# Designing a minibinder for a Streptomyces DUF7768 protein

The target is a DUF7768 domain-containing protein from Streptomyces.

Target sequence: MIEAKPASPLLVYVACPSRMASRADEFQNVVVEGGHAPLNPFLAFPYPLFEGGPPGRERTLEWCCRLIDICDEVWLFGISAGTLFEVQHLLSRGRRKDLRDFTDVYDDEVETRRFELEQLIAQA

Starting binder: RRRPLSPEDERFLAGALALQAVQRLGTPRIVTAEVREFFDRGGPLPEPVARYYEEHRDEIAEIIARR

Backbone model:
Amino acid sequence: MIEAKPASPLLVYVACPSRMASRADEFQNVVVEGGHAPLNPFLAFPYPLFEGGPPGRERTLEWCCRLIDICDEVWLFGISAGTLFEVQHLLSRGRRKDLRDFTDVYDDEVETRRFELEQLIAQA
Amino acid sequence: RRRPLSPEDERFLAGALALQAVQRLGTPRIVTAEVREFFDRGGPLPEPVARYYEEHRDEIAEIIARR
């Protein structure tokens, strides 16, 4: 019976656009309700201190990619240049099976860039 | 399925988890240079984050061990 079951709790990287960063508690809760531990880069690396501060975008993205490499899955809540970069990073590691796409549910602007996400996934 | 993290990755993850948790609590000021030293070179966590880590060490270790 195993099932089935309880998947061991996972460590989940929360990928969302900066325009949705204020919804971090909502996305954390989605992951927790799934039985897993969330890691949200906007909570760990707040923009004013990291991407917009002395480390800058490049170093912050490097740290985000290191977190993706450490996490078991990436849960995608919206499509933006940043989240497409994160998805591309995950796919470059052969980890398509670790991507969970929730953008149809949570991203009101999903159709604006959906084809870019579909192209990345199709090429993987 | 085995994927033990290196000690460096374990420390990196533990710090990110602690920092995330402290940010969700509506935290006091965090000095960015100390956070940068932590992630780049293994410096100490700044105090509000360091205290959280020590108080929740077992919870953080459990998350890391279960991945």

The structures and binding effects described here, however plausible, are computed predictions and have not been measured.

## Trial 1: R3Q+R24Y+V35I

The reference, meaning the best design so far, is the starting binder. Its R24, in helix 1, forms a salt bridge with target D25 and rests against Q28 and L43. Binder V35 touches target F50, and R3 has no lasting contact.

All told, the variant is predicted to bind no differently, so the reference stays. Y24 lies against target D25 and L43, I35 keeps F50, and Q3 remains free. The salt bridge looks dispensable here, perhaps because a ring covers similar surface.

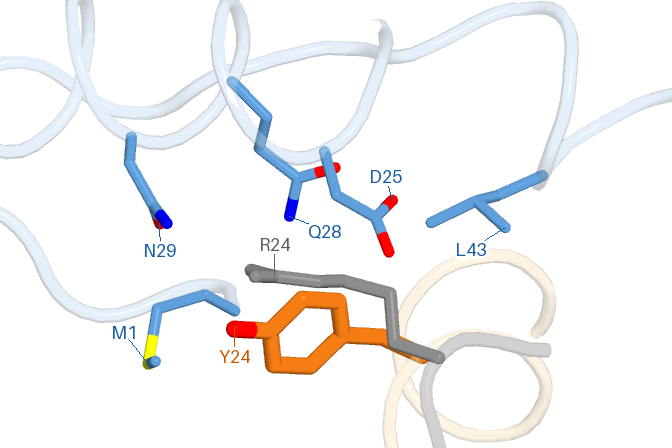
R24Y beside target D25, Q28, N29 and L43, with the old side chain gray, the new one orange and target residues blue. In every panel, a dashed line is a polar contact in that particular model; only those that persist from model to model count as bonds in the text.

## Trial 2: A16S+R24I+R67K

Binder A16 sits against target L67, R24 pairs with target D25, and the terminal R67 hydrogen-bonds to the backbone of target I70.

If these swaps are made, predicted binding is far poorer, and they are dropped. The model cannot place the binder reliably. A hydroxyl against leucine or a branched residue at 24 could be costly, but neither is tested alone.

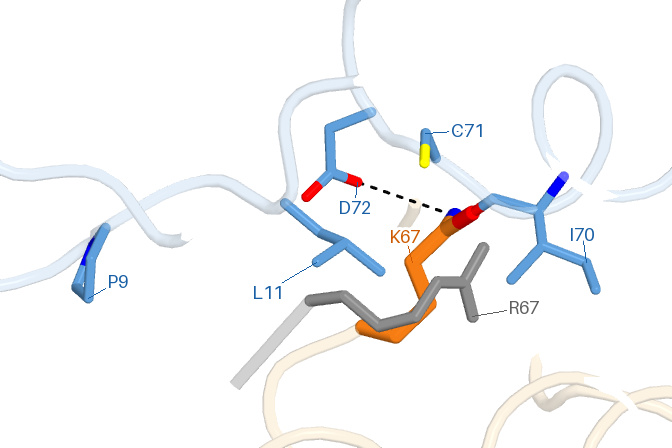
R67K with target P9, L11, I70 and D72.

## Trial 3: E8Y

Binder E8, in helix 1, only grazes target R66.

E8Y seems to diminish predicted affinity and is not kept. The tyrosine lies against target R66, but two polar links disappear: binder Q20 to target Q28, and binder R24 to target D25. Removing a negative charge near an arginine may cost more than the ring adds.

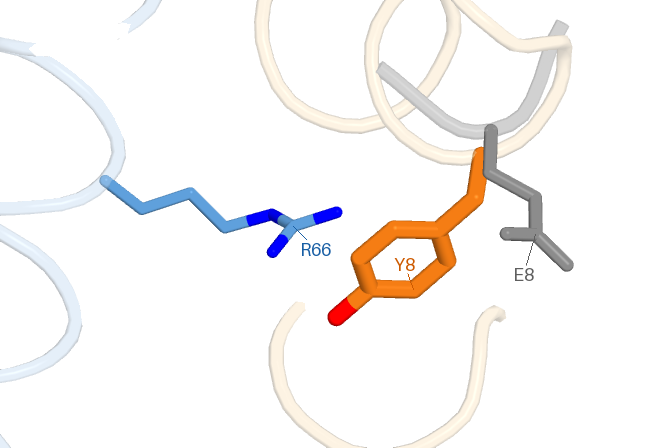
E8Y next to target R66.

## Trial 4: R36A

Binder R36, in helix 2, leans on target W63.

The prediction for R36A is favorable, and this variant becomes the reference. Alanine keeps target W63 and adds P55, while binder Q20 gains target A44. A methyl group probably lets the helix settle into this nonpolar patch more easily than a long, charged side chain does.

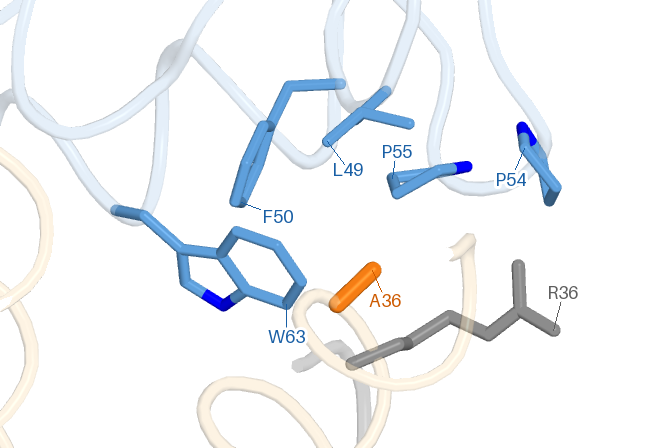
R36A among target F50, P54, P55 and W63.

## Trial 5: L5F+H56F+R66Q

Binder L5 touches target I70. In helix 3, binder R66 touches target P9, while H56 has no lasting contact.

Per the predictions, this set appears to compromise binding, so it is discarded. F5 still meets target I70, but neither F56 nor Q66 engages the target. Losing the P9 contact may matter, though the larger rings could also contribute.

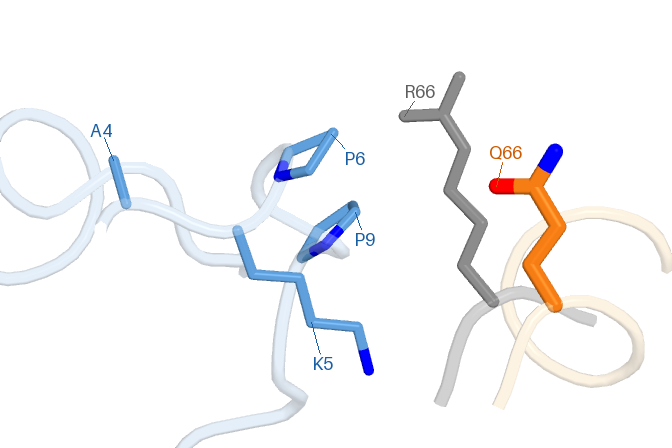
R66Q near target A4, K5, P6 and P9.

## Trial 6: Q23N+T32R+A33R

Binder Q23 rests on target L43 and P46. Binder T32 and A33, where a loop enters helix 2, merely brush target L49.

Basically, these swaps push predicted binding upward, and all three join the reference. N23 hydrogen-bonds to the backbone of target L43 and keeps P46. R32 bonds to the backbone of target P48 and G52 and touches L49 and P54, while R33 grazes P54. Exposed backbone offers good partners for such side chains, although the credit cannot be divided.

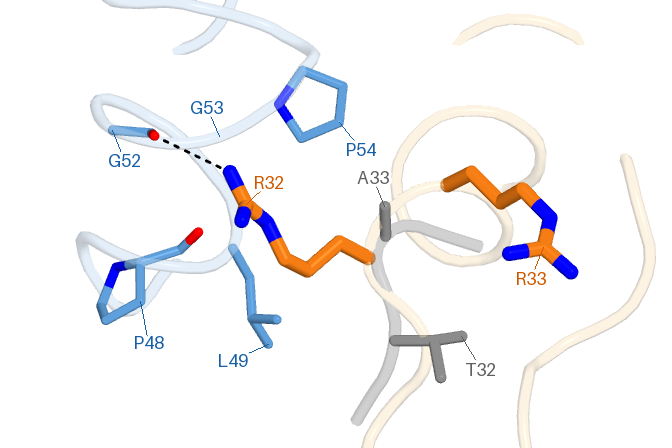
T32R+A33R beside target P48, L49, G52 and P54.

## Trial 7: R2S

Binder R2 hydrogen-bonds to the backbone of target D69 and I70 and forms a salt bridge with D72, but lies near the positive R95.

All told, the R2S variant is expected to bind about as well, and the reference is unchanged. Serine makes a hydrogen bond to target D72. Relief from charge repulsion may offset the lost bonds.

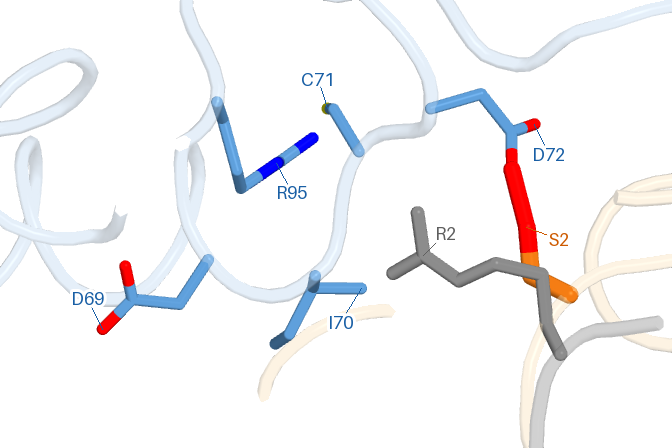
R2S with target D69, I70, D72 and R95.

## Trial 8: N23R+R24S+D40R

Binder N23 bonds to the backbone of target L43, and R24 engages target D25, Q28, N29 and L43. Binder D40, in helix 2, forms a salt bridge with target R59 and touches W63.

With these swaps, modelled binding is poorer, so none is kept. R23 touches target L43 and P46 without the hydrogen bond, S24 hardly reaches L43, and R40 puts a positive charge near target R59. Each is a plausible cost.

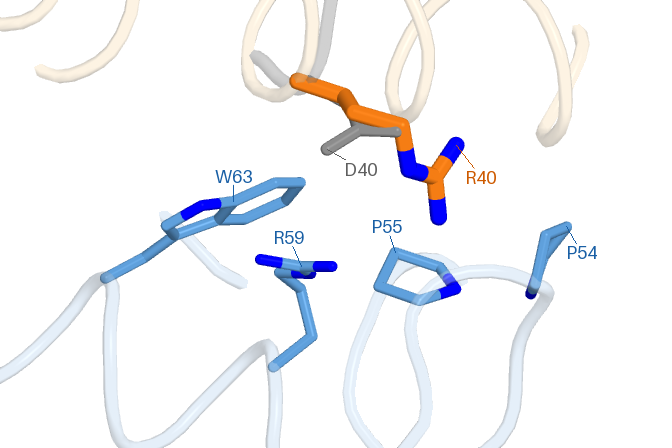
D40R with target P55, R59 and W63.

## Trial 9: E10A+T27K+P28V

Binder E10 is in helix 1, and T27 and P28 are in the following loop. None holds a lasting contact with the target.

The combination seems to enhance predicted affinity and becomes the reference. A10 and K27 stay free, but V28 meets target P46. Binder L19 also gains target P46, and V31 replaces I30 against target L49. The loop may now fit this nonpolar surface better, though valine's share is not isolated.

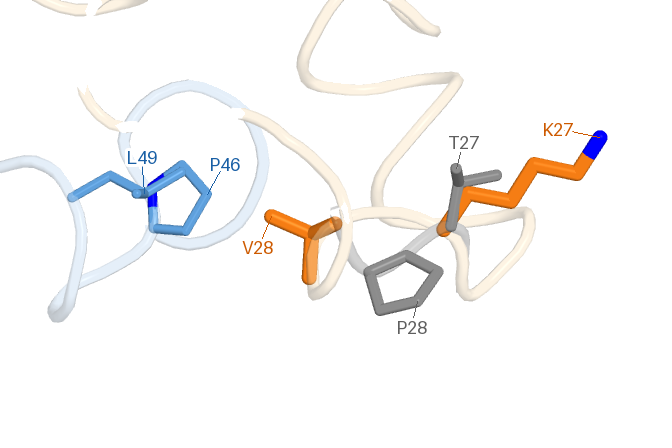
P28V+T27K near target P46 and L49.

## Trial 10: F12S+N23D+R24H

Binder F12, in helix 1, nestles among target F45, W63, R66 and L67. Binder N23 bonds to the backbone of target L43, and R24 pairs with target D25.

The prediction is strongly unfavorable, and the reference stands. No trustworthy bound arrangement emerges. Serine would leave the space around F12 largely empty, and aspartate lacks asparagine's hydrogen-bond donor, so there is more than one suspect.

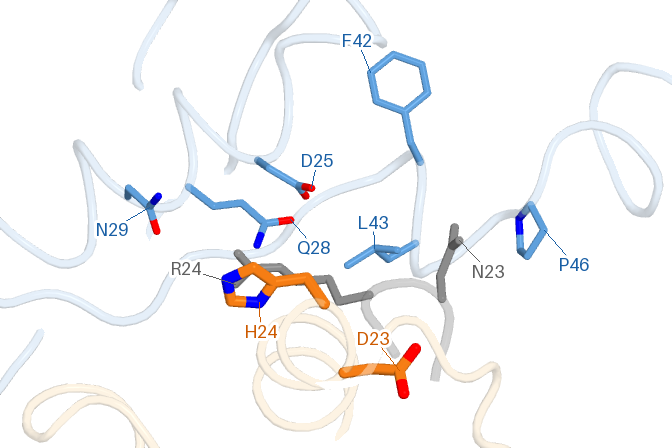
R24H+N23D with target D25, Q28, L43 and P46.

## Trial 11: R1N+R2A+D40L

Binder R1 has no lasting contact. R2 bonds to the backbone of target D69, I70 and C71 and pairs with D72, while binder D40 pairs with target R59.

Per the predictions, this set appears to be neutral, and it is not adopted. A2 lets go of the target, but N1 hydrogen-bonds to target D72, and L40 lies against target R59 and W63. These contacts may compensate for the two lost salt bridges.

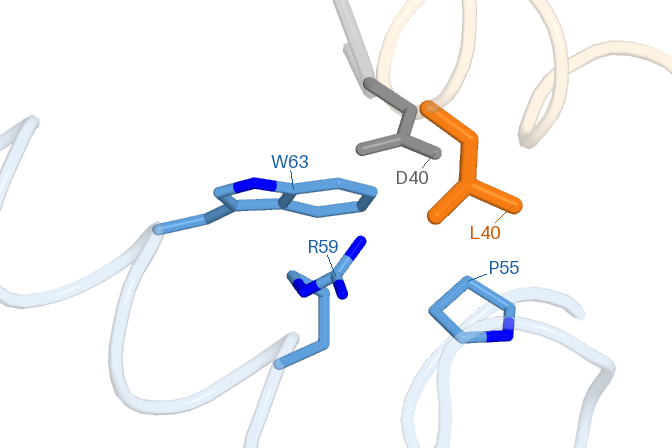
D40L beside target P55, R59 and W63.

## Trial 12: F39A+R41K+R67L

Binder F39, in helix 2, contacts the aromatic target residues F45, F50 and W63. Binder R41 is free, and R67 touches target L11 and bonds to the backbone of I70.

Basically, predicted binding falls sharply, and the swaps are dropped. A39 retains only target W63, L67 of the binder keeps L11 without the hydrogen bond, and K41 stays free. Binder L19 also loses target P46 and F50. A gap in the aromatic cluster is the likeliest cause, though unproven.

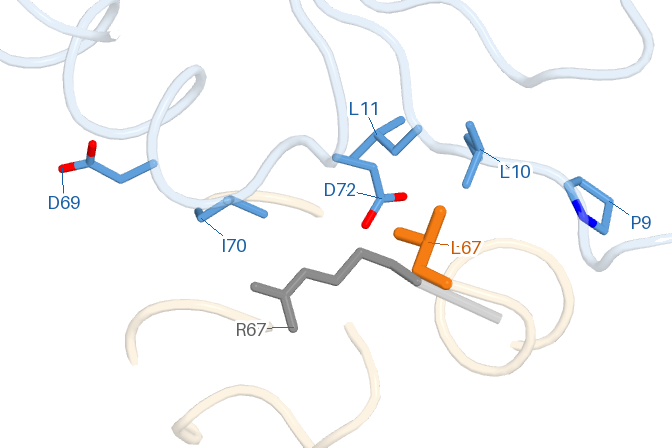
R67L with target P9, L11, I70 and D72.

## Trial 13: Q20K+N23D+R66E

Binder Q20, in helix 1, hydrogen-bonds to target Q28 and the backbone of P38 and N40, while touching L39, L43 and A44. Binder N23 bonds to target L43, and binder R66 touches target P9.

All told, this variant is predicted to bind far more weakly and is set aside. Its placement on the target is uncertain. Lysine cannot both donate and accept hydrogen bonds as glutamine does, but the two new acids may also hurt.

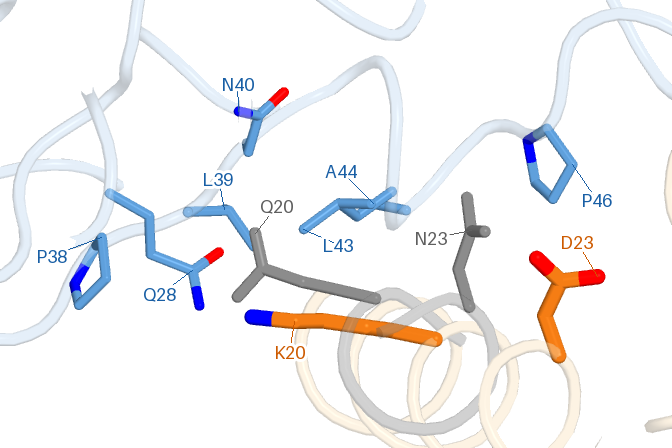
Q20K+N23D with target Q28, P38, N40 and L43.

## Trial 14: R2Y+F12N+Q20S

Binder R2 holds the target loop around D72, F12 sits by target F45 and W63, and Q20 links target Q28, P38 and N40.

If these swaps are made, binding is expected to be much poorer, so the reference stays. The model finds no convincing complex. Since position 2 tolerates other replacements, the smaller polar residues at 12 and 20 are the likelier causes.

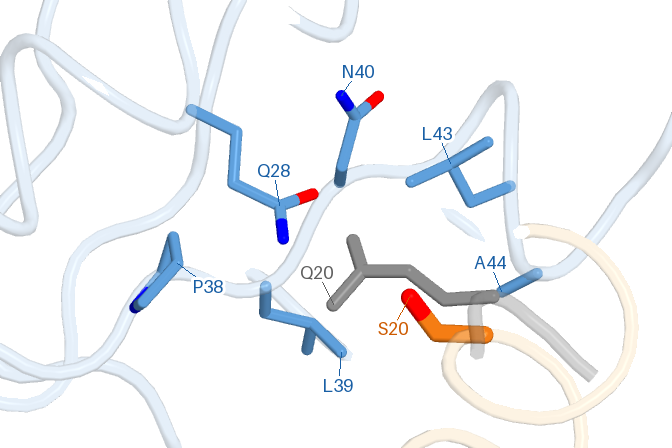
Q20S among target Q28, P38, N40 and L43.

## Trial 15: R24S+A36R+D40R

Binder R24 pairs with target D25, A36 fits against target F50, P55 and W63, and D40 pairs with target R59.

These swaps seem to diminish predicted affinity greatly and are discarded. S24 only skims target Q28 and L43. R36 touches target P54 and P55 but loses F50 and W63, and R40 keeps only W63. The drop exceeds that of trial 8, which shares two swaps, consistent with position 36 preferring a small residue.

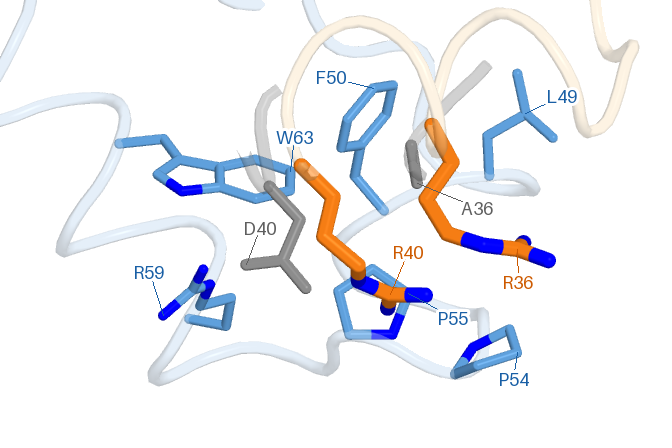
A36R+D40R with target F50, P55, R59 and W63.

## Trial 16: V28S+R33A+D40A

Binder V28 touches target P46, R33 touches target P54, and D40 engages target R59 and W63.

The computed effect is unfavorable, and the reference holds. S28 loses target P46, as does binder L19. A33 just brushes target L49, and A40 keeps only W63. Unlike leucine at 40, alanine offers R59 nothing in place of the salt bridge, so several modest losses may add up.

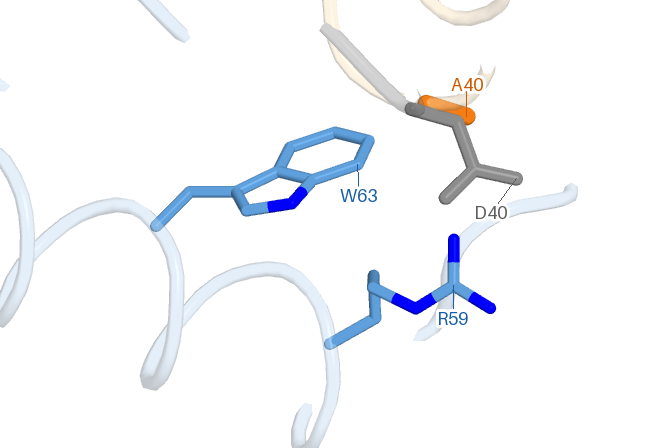
D40A near target R59 and W63.

## Trial 17: L19A

Binder L19, in helix 1, spans target A44, P46 and F50.

Per the predictions, L19A appears to compromise binding severely, and it is not kept. Alanine reaches only target A44. Binder V28, V35 and A36 also lose target P46, L49 and W63, respectively. Leucine's bulk probably both fills this patch and helps seat its neighbors.

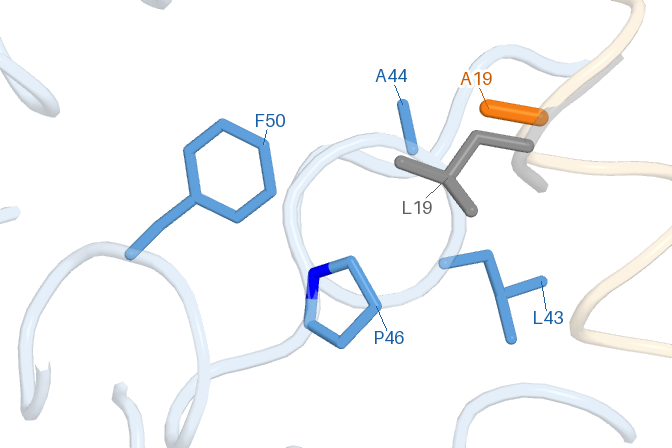
L19A with target L43, A44, P46 and F50.

## Trial 18: R2M+F12L+R67K

Binder R2 holds the target loop around D72, F12 contacts target F45, W63, R66 and L67, and R67 meets target L11 and I70.

Basically, this set pushes predicted binding far downward and is dropped. M2 disengages, while K67 keeps its partners and adds a salt bridge to target D72. L12 loses target F45, and binder L19 and V28 lose target P46. The missing ring is the leading suspect, although it is never removed alone.

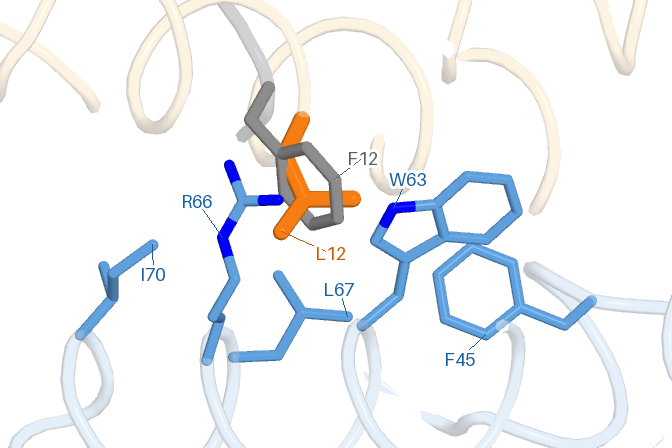
F12L among target F45, W63, R66 and L67.

## Trial 19: Q20G

Binder Q20 bonds to target Q28, P38 and N40 and touches L39, L43 and A44.

All told, the Q20G variant is predicted to bind much more weakly, leaving the reference in place. Glycine makes none of those bonds and hardly meets target L43 and A44. This single swap suggests that glutamine is an anchor, though glycine may also destabilize the helix.

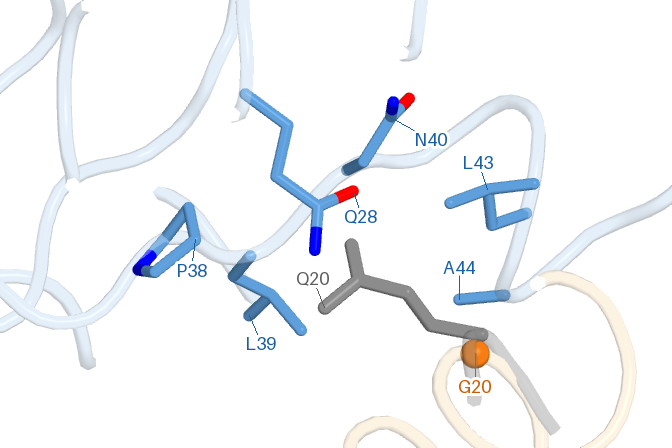
Q20G with target Q28, P38, N40 and L43.

## The final design

The best design is the reference from trial 9, carrying E10A+Q23N+T27K+P28V+T32R+A33R+R36A. It is predicted to bind far better than the starting binder, with a confidently modelled interface.

Final binder: RRRPLSPEDARFLAGALALQAVNRLGKVRIVRREVAEFFDRGGPLPEPVARYYEEHRDEIAEIIARR

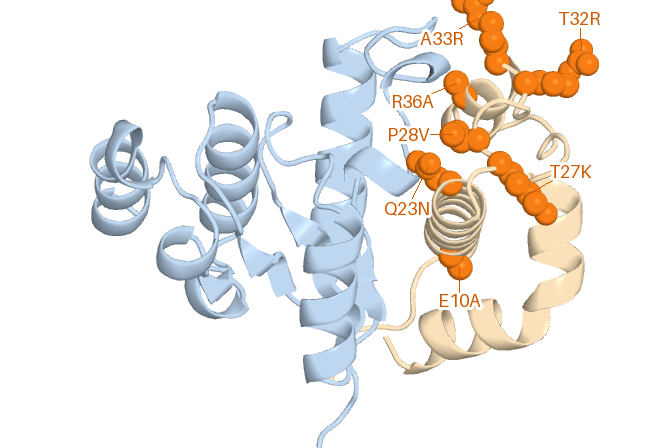
The final complex, with the target pale blue, the binder pale orange and side chains that differ from the start as orange spheres.

## What this target wants from a binder

The predictions favor a well-filled nonpolar center. Binder L19 covers target A44, P46 and F50, while F12 and F39 meet the aromatic patch around target F45 and W63. Binder position 20 favors glutamine, whose amide links target Q28 to the backbone of P38 and N40. Position 36 favors alanine over arginine. Single swaps support the choices at 19, 20 and 36, whereas the evidence for the phenylalanines comes from combinations.

Around this center, the favored design has N23 bonding to the backbone of target L43, V28 against target P46, and arginines at 32 and 33, though R32's contacts do not persist in the final model. Long or bulky side chains appear acceptable at 24 (arginine or tyrosine), and either aspartate or leucine can meet target R59 from position 40. Binder position 2 is forgiving.

The predictions argue against shrinking binder residues 12, 19, 20 or 39, replacing E8 with tyrosine, or putting arginine at 36. Arginine at 40, facing target R59, also looks best avoided.